Designing an antibody against a bacterial glyoxalase

The antibody Fv in this tutorial covers a patch of a bacterial glyoxalase formed by short helical stretches and the neighboring strands and loops. The surface is rich in lysines, mixed with tyrosines and tryptophans. All structures and binding effects described here are computed estimates, which only experiments could confirm.

Target sequence: MTEKKRPSKSHVAFEAKNKKQVDAWYKAALKAGAKDNGGPGYRTEYWPGYYAAFVYDPDGHNIEVVWWDYSKVAKKRK

Starting design: VH: QVQLQQSGGGSVKPGGSLKLSCSASGFTLSDYRMSWVRQTPEKRLEWVASMDDEGNIDYPDTVKGRFTISRDTVKNIVYLQMSSLRSEDTAMYYCVRTEAPEVYWGQGTTVTVSS VL: DVLLTQTPLSLPVSLGEQASISCRSSQSLLGPFGVNLLEWYLQKPGQSPKLLIYKASDRASGVPDRFSGSGSGTDFTLKISRVEAEDLGIYYCFQLRHLPYTFGGGTKLEIK

Here is the predicted structure of the unmutated complex.
């Protein structure tokens, strides 16, 4: 009898006001029983300044909270 | 309550050095982008240094190589080391926590460069 | 470098009048997700600057709703619907879309 992985059924994202809200949401979500899907951190592969965390809710939905650190989007001088 | 308390300004001759200090209270300094902004006697504002939460540093060309932003995360202090000072560096220097919507400015520290 | 041109340089008003201040940018300030990376600051006499508006149109914490920002790309406006004595000082726009970060030259709001 093989154990099946539960895939994420959907992806929902919420915007935070700052980096600390992302951190606090993640800690609270895990304490409430959500399954970890990526701790708070910059996701520079998406966009410069994209700071996010991810959990799976009890139904397997991928839930994300993101803050855009728009101070990091400025182009460096040549 | 967030506060930025500045010190270390003064008068110096051209070519001199000064180190400005900005003591932060009510928040952990390394969690935020910190900047130095100066205001000339003509009331123009000029950004002169930034250090983000990851320790990335940027300067405009006008001060690059002469000014150094740094921090002491134990004491919760951000610094601006200024070297090779010129008369055009005369300004009020502000320490700023620069992440909207909660931006905080220190009280300002005057630097005067004259012979 | 991005040049921010503010007009007018000086704006005399009567208390209770509307005030309107322009900031024009030499380059687009549009960033990711349709966000314009422009801020408005007020420096009251004898004080440090304080943030009024960020993302071109969002009021900072504690800023009265008589302050409003609008515009996109290169043309931005700050409006004060009914000027009060505490609104007097120098208004600066500031861009953080492009390094080096730059301020506008300022607009002095003063009573007639």
């Amino acid at each position: 009898m093989t154990e099946k992985k539960r895939p994420s059924k959907s992806h929902v994202a919420f915007e935070a006001k700052n980096k600390k809200q992302v951190d606090a949401w993640y800690k609270a979500a895990l304490k409430a029983g959500a399954k970890d899907n990526g701790g708070p951190g910059y996701r520079t592969e998406y966009w410069p300044g994209y700071y996010a965390a991810f959990v799976y809710d009890p139904d397997g939905h991928n839930i994300e909270v993101v803050w855009w650190d728009y101070s990091k989007v400025a182009k460096k001088r040549k | 309550q967030v506060q930025l308390q500045q010190s270390g300004g003064g008068s110096v001759k051209p070519g001199g050095s000064l180190k400005l200090s900005c003591s932060a209270s009510g928040f952990t300094l390394s969690d935020y982008r910190m900047s130095w902004v100066r205001q000339t006697p003509e009331k123009r504002l000029e950004w002169v240094a930034s250090m983000d939460d990851e320790g990335n540093i940027d300067y405009p060309d006008t001060v690059k190589g002469r000014f150094t932003i740094s921090r002491d995360t134990v004491k919760n202090i951000v610094y601006l080391q200024m070297s090779s000072l010129r008369s055009e560096d005369t300004a009020m220097y502000y320490c700023v926590r620069t992440e909207a919507p909660e931006v905080y400015w220190g009280q300002g520290t005057t630097v005067t460069v004259s012979s | 470098d991005v040049l921010l041109t503010q007009t007018p340089l000086s704006l005399p008003v009567s208390l209770g009048e509307q005030a309107s201040i322009s900031c024009r940018s030499s380059q687009s300030l549009l960033g990711p997700f349709g966000v314009n990376l422009l801020e408005w600051y007020l420096q009251k006499p004898g004080q440090s600057p304080k943030l009024l508006i960020y993302k071109a149109s969002d009021r900072a914490s504690g800023v009265p709703d008589r302050f409003s920002g609008s515009g996109s790309g290169t043309d931005f406006t700050l409006k004060i619907s009914r000027v009060e004595a505490e609104d007097l000082g120098i208004y600066y726009c500031f861009q953080l879309r492009h390094l080096p970060y730059t301020f506008g030259g300022g607009t002095k709001l003063e009573i007639k």

Binder residues are marked HC for the heavy chain or LC for the light chain, and unmarked residues belong to the target. Numbering is sequential along each chain and follows no antibody scheme. Each design is made from, and compared with, the best so far, called the working design.

What happens when LC Leu37Pro, LC Leu96Tyr and LC Leu99Ser are made together? LC Leu37 in CDR-L1 rests against Tyr70 and Val73. In CDR-L3, LC Leu96 touches Tyr70 and Ser71, while LC Leu99 lies along Ala74, Lys75 and Lys76, with a backbone hydrogen bond to Lys75. The modelled interface deteriorates sharply, and the binder has no reliable placement. Disturbing so much nonpolar contact may be the cause, though no one edit can be blamed.

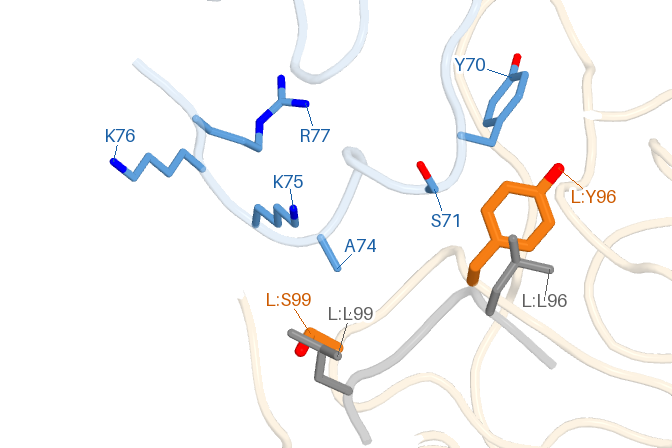
LC Leu99Ser and LC Leu96Tyr near Tyr70, Ser71, Ala74 and Lys75, with old side chains in gray, new ones in orange and target residues in blue. Throughout, dashed lines are the polar contacts of just the one model drawn; the text counts only contacts that most of the models share.

How does HC Asp53Glu fare in CDR-H2? The aspartate forms salt bridges with Lys19 and Lys72 and a hydrogen bond to Tyr42, close to the like charge of Asp69. This design is predicted to bind far more weakly, and its position is uncertain. The charge is the same, so the extra carbon may fit poorly among the present neighbors.

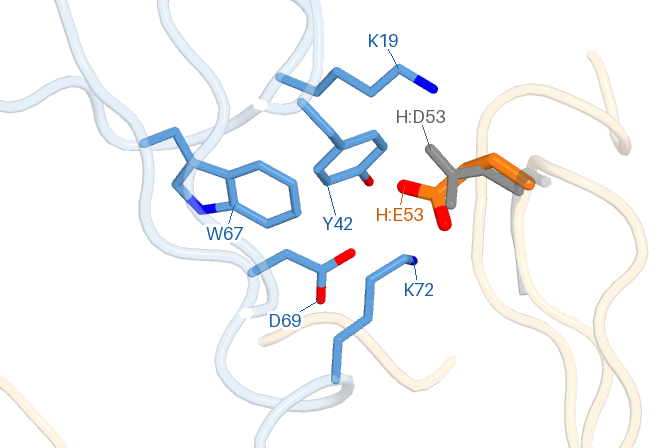
HC Asp53Glu laid onto the earlier pose, with Lys19, Tyr42, Asp69 and Lys72.

What does a hydroxyl do in LC Phe33Tyr? This CDR-L1 ring sits against Trp47, Tyr50 and Trp68. Predicted binding is essentially unchanged, and the edit is set aside. The tyrosine retains Trp47 and trades the other rings for Val73, while LC Leu99 loses Ala74. The position seems to allow some variation.

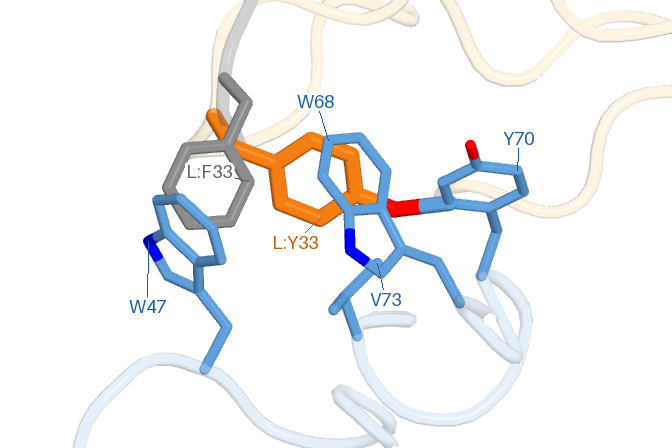
LC Phe33Tyr beside Trp47, Trp68 and Val73, with the old binder laid onto the new pose.

And what does a hydroxyl do in CDR-H3, with HC Ala100Ser? The alanine only grazes Tyr70. The edit is predicted to impair binding, and no dependable pose emerges. So faint a contact does little to explain the loss.

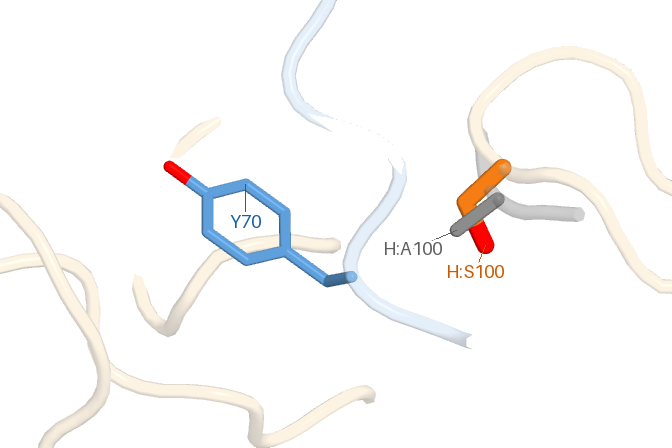
HC Ala100Ser next to Tyr70.

What follows from HC Arg33Gln in CDR-H1? The arginine leans on Ser71 and hydrogen-bonds to it. The modelled interface improves, and this becomes the working design. The glutamine still touches Ser71 but now hydrogen-bonds to Lys75, while LC Leu96 loses its close contact with Tyr70. A neutral amide probably suits this spot because it can accept a hydrogen bond from a lysine that arginine would repel.

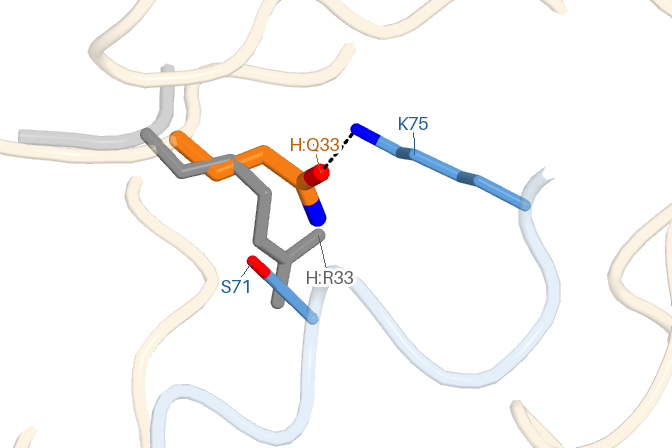
HC Arg33Gln with Ser71 and Lys75.

How does CDR-L1 respond to LC Pro32Ser? The proline nestles against Trp47 and Val73. Predicted binding is much weaker, with no trustworthy pose. Proline offers a compact nonpolar ring and restrains the backbone, and serine presumably supplies neither benefit.

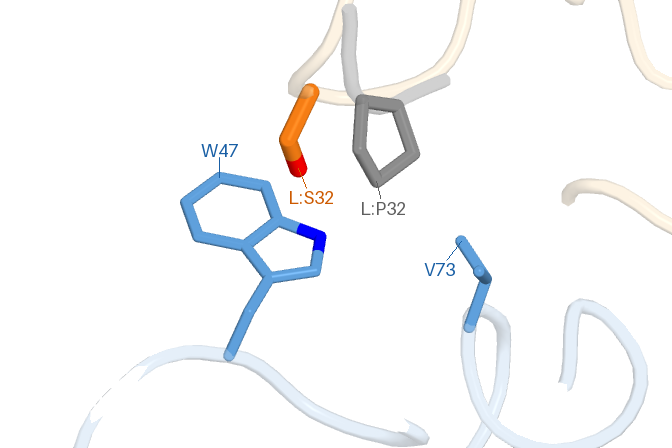
LC Pro32Ser laid onto the earlier pose, beside Trp47 and Val73.

What comes of combining HC Asp53Gly, LC Leu99Lys and LC Tyr101Lys? HC Asp53 engages Lys19, Lys72 and Tyr42, and LC Leu99 touches Ala74 and Lys75. LC Tyr101, also in CDR-L3, contacts Ala74 and hydrogen-bonds to the Ser71 backbone. Predicted binding is greatly reduced, and the complex cannot be modelled with confidence. Removing an acid while adding lysines plausibly works against such a positive surface.

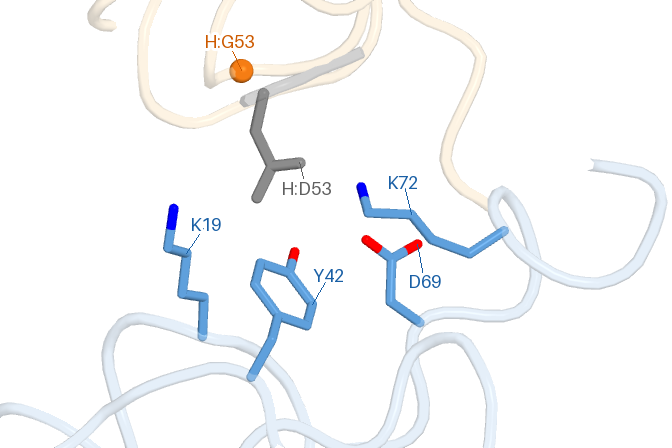
HC Asp53Gly laid onto the earlier pose, with Lys19, Tyr42 and Lys72.

How do HC Gln33Tyr, HC Glu99Arg and LC Leu99Met act together? HC Gln33 meets Ser71 and Lys75, HC Glu99 in CDR-H3 lies against Trp67 near Asp69, and LC Leu99 covers Ala74 and Lys75. The design is predicted to bind much more weakly, and its placement is unresolved. Arginine might pair with Asp69, but nearby lysines could repel it. The other edits may also contribute.

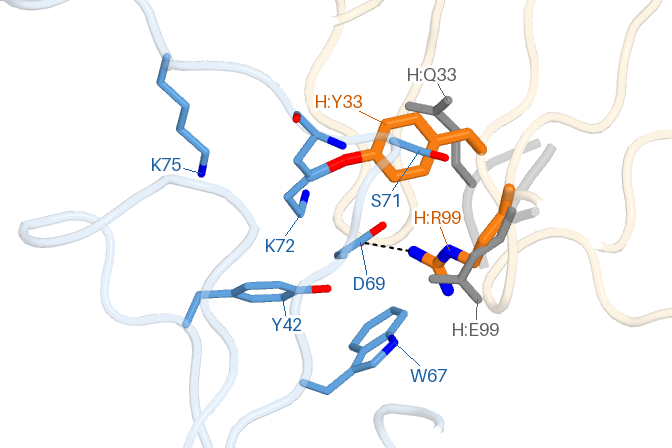
HC Gln33Tyr and HC Glu99Arg near Trp67, Asp69, Ser71, Lys72 and Lys75.

What about LC Pro32Thr, LC Val35Ile and LC Leu96Asp? LC Pro32 touches Trp47 and Val73, its loop neighbor LC Val35 touches Tyr70, and LC Leu96 just brushes Tyr70 and Ala74. The modelled interface deteriorates severely, leaving no clear pose. Losing the proline could be enough, as the serine design suggests, but placing an acid by nonpolar groups may add a cost.

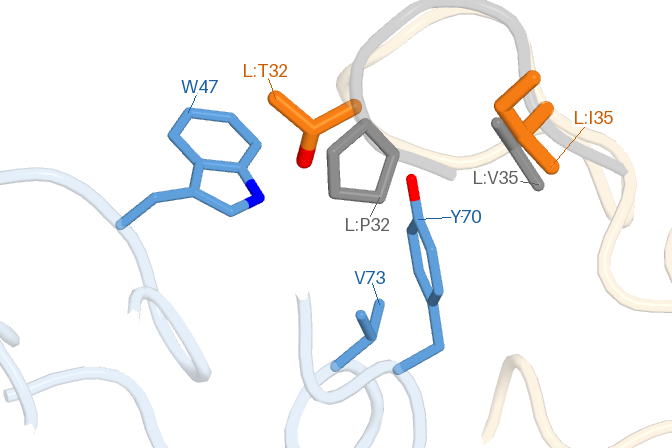
LC Pro32Thr and LC Val35Ile laid onto the earlier pose, with Trp47, Tyr70 and Val73.

What results from HC Gln33Ile, HC Glu99Arg and LC Tyr101Trp? The old residues provide, respectively, the hydrogen bond to Lys75, the contact with Trp67 and the hydrogen bond to the Ser71 backbone. Predicted binding is weaker, and the pose is again doubtful. Both designs that replace HC Gln33 and reverse the charge of HC Glu99 lose ground, which casts suspicion on those edits without separating them.

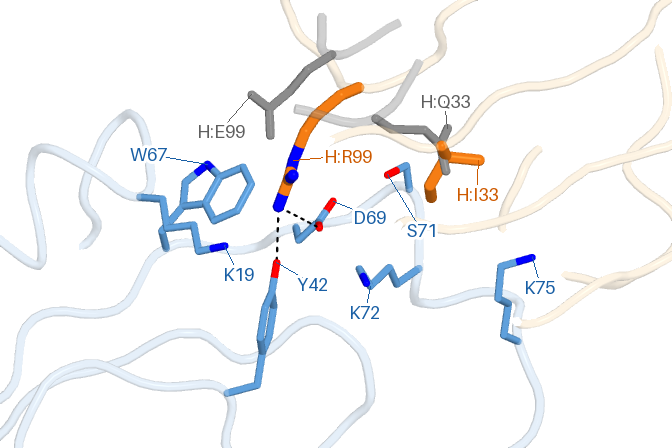
HC Glu99Arg and HC Gln33Ile among Lys19, Trp67, Asp69, Lys72 and Lys75.

How does a larger ring behave in LC Pro32Phe? The proline it replaces lies against Trp47 and Val73. The edit is predicted to impair binding heavily, and the binder finds no settled position. Since both serine and phenylalanine do poorly, proline's shape or backbone restraint probably matters more than nonpolar character alone.

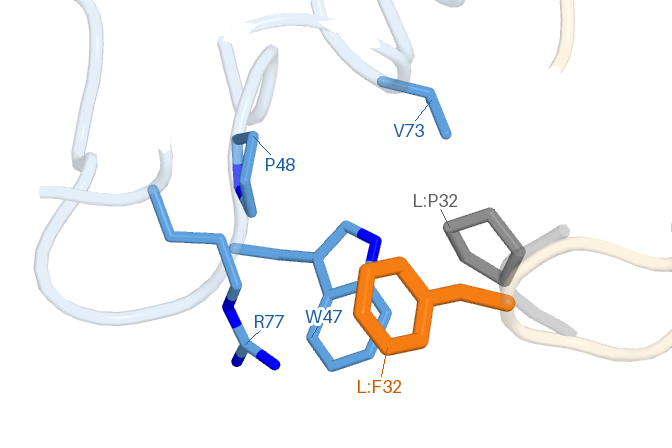
LC Pro32Phe laid onto the earlier pose, near Trp47, Pro48 and Val73.

What is the effect of HC Asp31Asn, HC Asp52His and HC Glu54Arg? HC Asp31 in CDR-H1 forms a salt bridge with Lys20. In CDR-H2, HC Asp52 pairs with Lys72 and Lys75, and HC Glu54 pairs with Lys72 and touches Tyr42. Predicted binding is far weaker, with no credible placement. Together the edits strip away acids and add a positive charge, likely spoiling the match to the lysines.

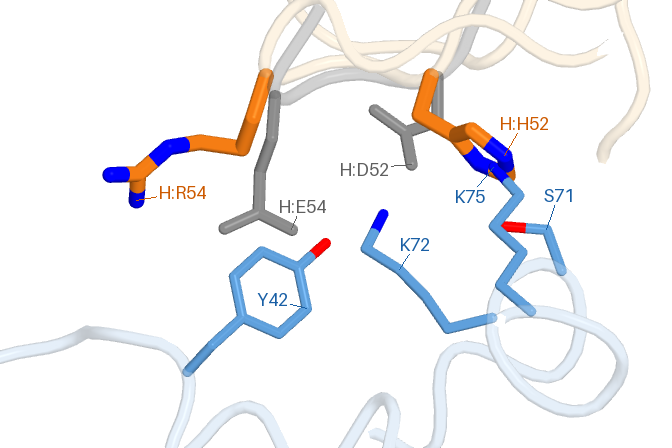
HC Glu54Arg and HC Asp52His laid onto the earlier pose, with Tyr42, Lys72 and Lys75.

How do HC Glu102Asp, LC Leu37Ile and LC Tyr101Trp combine? HC Glu102 in CDR-H3 has no lasting target contact, LC Leu37 touches Tyr70 and Val73, and LC Tyr101 meets Ala74 and the Ser71 backbone. The design is predicted to bind more tightly, and all three edits enter the working design. The aspartate still lacks a steady partner, the isoleucine keeps both contacts, and the tryptophan lies against Ser71 and Lys75 without the old hydrogen bond.

Elsewhere, HC Asp58 gains contact with Lys75, HC Pro101 with Lys17 and LC Phe33 with Tyr50. Packing is lost between HC Gln33 and Ser71, HC Glu54 and Lys72, and LC Val35 and Tyr70. The broad indole may suit the lysine's carbon chain, but it also appeared in a design predicted to be weaker, and the credit belongs to the set.

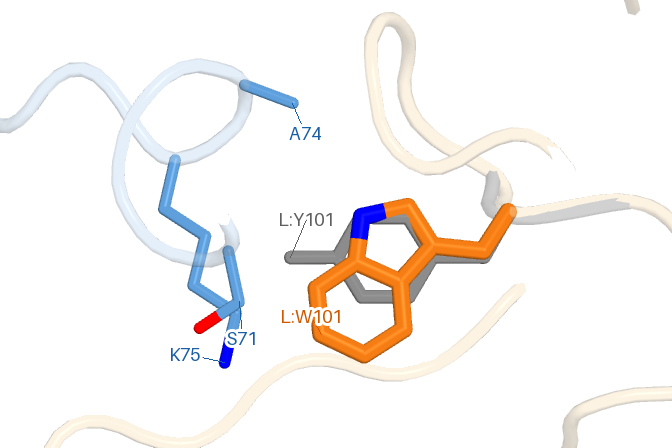
LC Tyr101Trp with Ser71, Ala74 and Lys75, the old binder laid onto the new pose.

What does HC Tyr32Phe change in CDR-H1? The tyrosine makes only glancing contact with Lys20. Predicted binding stays about level, so the working design stands. The phenylalanine rests against Asn18 and Lys20, and HC Asp53 gains packing with Lys19. The hydroxyl appears dispensable, and added contacts evidently need not bring a gain.

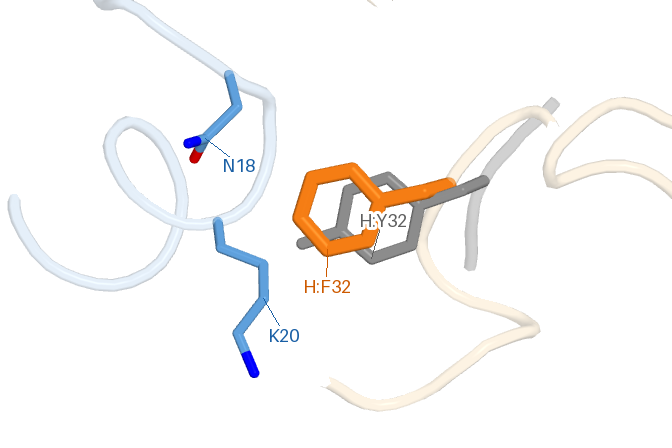
HC Tyr32Phe beside Asn18 and Lys20.

What happens with HC Ser50Asp, HC Asp53Gln and LC Phe33Leu? HC Ser50 in CDR-H2 hydrogen-bonds to Lys75, HC Asp53 engages Lys19, Lys72 and Tyr42, and LC Phe33 touches Trp47, Tyr50 and Trp68. Predicted binding is about the same, and the edits are not kept. The new aspartate forms a salt bridge with Lys75, the glutamine hydrogen-bonds to Tyr42 and Lys72, and the leucine retains only Trp47. HC Glu99 gains a salt bridge with Lys19, while HC Asp31 and HC Asp52 lose theirs with Lys20 and Lys72. Gains and losses may simply cancel.

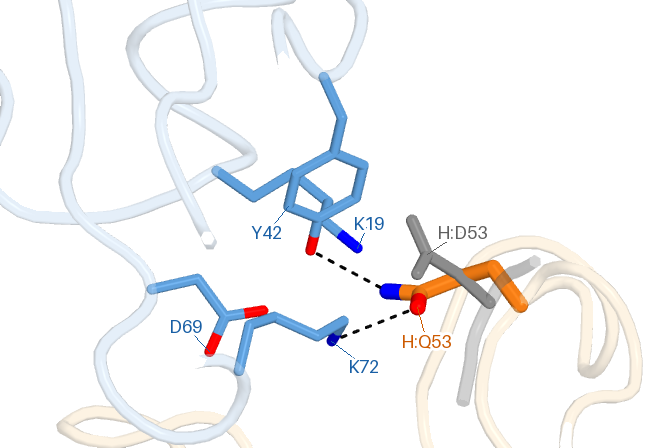
HC Asp53Gln with Lys19, Tyr42 and Lys72, the old binder laid onto the new pose.

How does HC Asp53Glu fare in the present working design? The aspartate still pairs with Lys19 and Lys72 and hydrogen-bonds to Tyr42, near Asp69. This time predicted binding is stronger, and the edit is kept. The glutamate preserves those interactions. HC Asp31 and HC Tyr32 gain contacts with Lys19 and HC Gln33 packs against Lys72, while HC Asp31 and HC Asp52 lose their salt bridges with Lys20 and Lys72, and HC Glu54 leaves Tyr42. The intervening edits presumably let the longer acid fit, though the contacts do not show how.

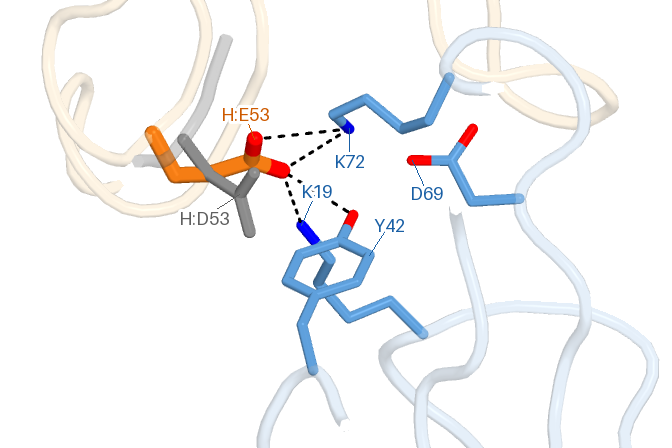
HC Asp53Glu with Lys19, Tyr42, Asp69 and Lys72, the old binder laid onto the new pose.

This design is the best overall, carrying HC Arg33Gln, HC Asp53Glu, HC Glu102Asp, LC Leu37Ile and LC Tyr101Trp. Its interface is modelled with confidence, and it is predicted to bind far more tightly than the starting design.

Final design: VH: QVQLQQSGGGSVKPGGSLKLSCSASGFTLSDYQMSWVRQTPEKRLEWVASMDEEGNIDYPDTVKGRFTISRDTVKNIVYLQMSSLRSEDTAMYYCVRTEAPDVYWGQGTTVTVSS VL: DVLLTQTPLSLPVSLGEQASISCRSSQSLLGPFGVNILEWYLQKPGQSPKLLIYKASDRASGVPDRFSGSGSGTDFTLKISRVEAEDLGIYYCFQLRHLPWTFGGGTKLEIK

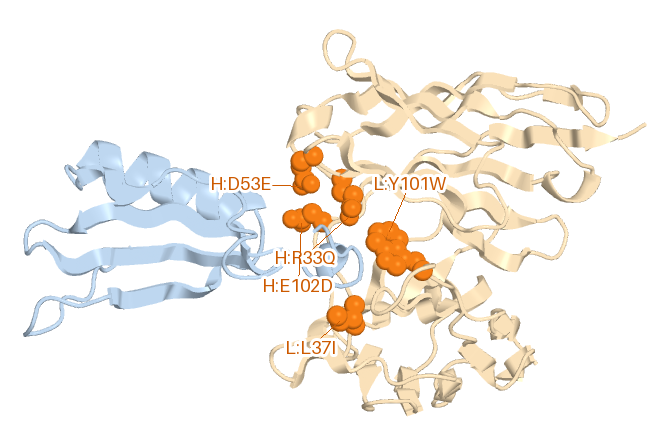
The whole final complex, with the target in pale blue, the binder in pale orange and side chains that differ from the start as orange spheres.

The predictions favor a heavy chain that meets the target's lysines with acids and neutral hydrogen-bonding groups. HC Glu53 and HC Glu99 pair with Lys19 and Lys72, HC Asp58 pairs with Lys75 and Arg77, and HC Gln33 and HC Ser50 hydrogen-bond to Lys75. The preferred length of the acid at HC position 53 depends on the rest of the binder.

On the light chain, they favor nonpolar cover for Trp47, Trp68 and the stretch from Tyr70 to Lys75. That means proline at LC position 32, a ring such as LC Phe33 beside it, branched side chains such as LC Ile37 and LC Leu99, and an aromatic at LC position 101, with LC Glu39 hydrogen-bonding to Tyr70. They argue against replacing LC Pro32, putting serine at HC position 100, changing the light chain's leucines drastically all at once, or trading acids for positive charge opposite the lysines.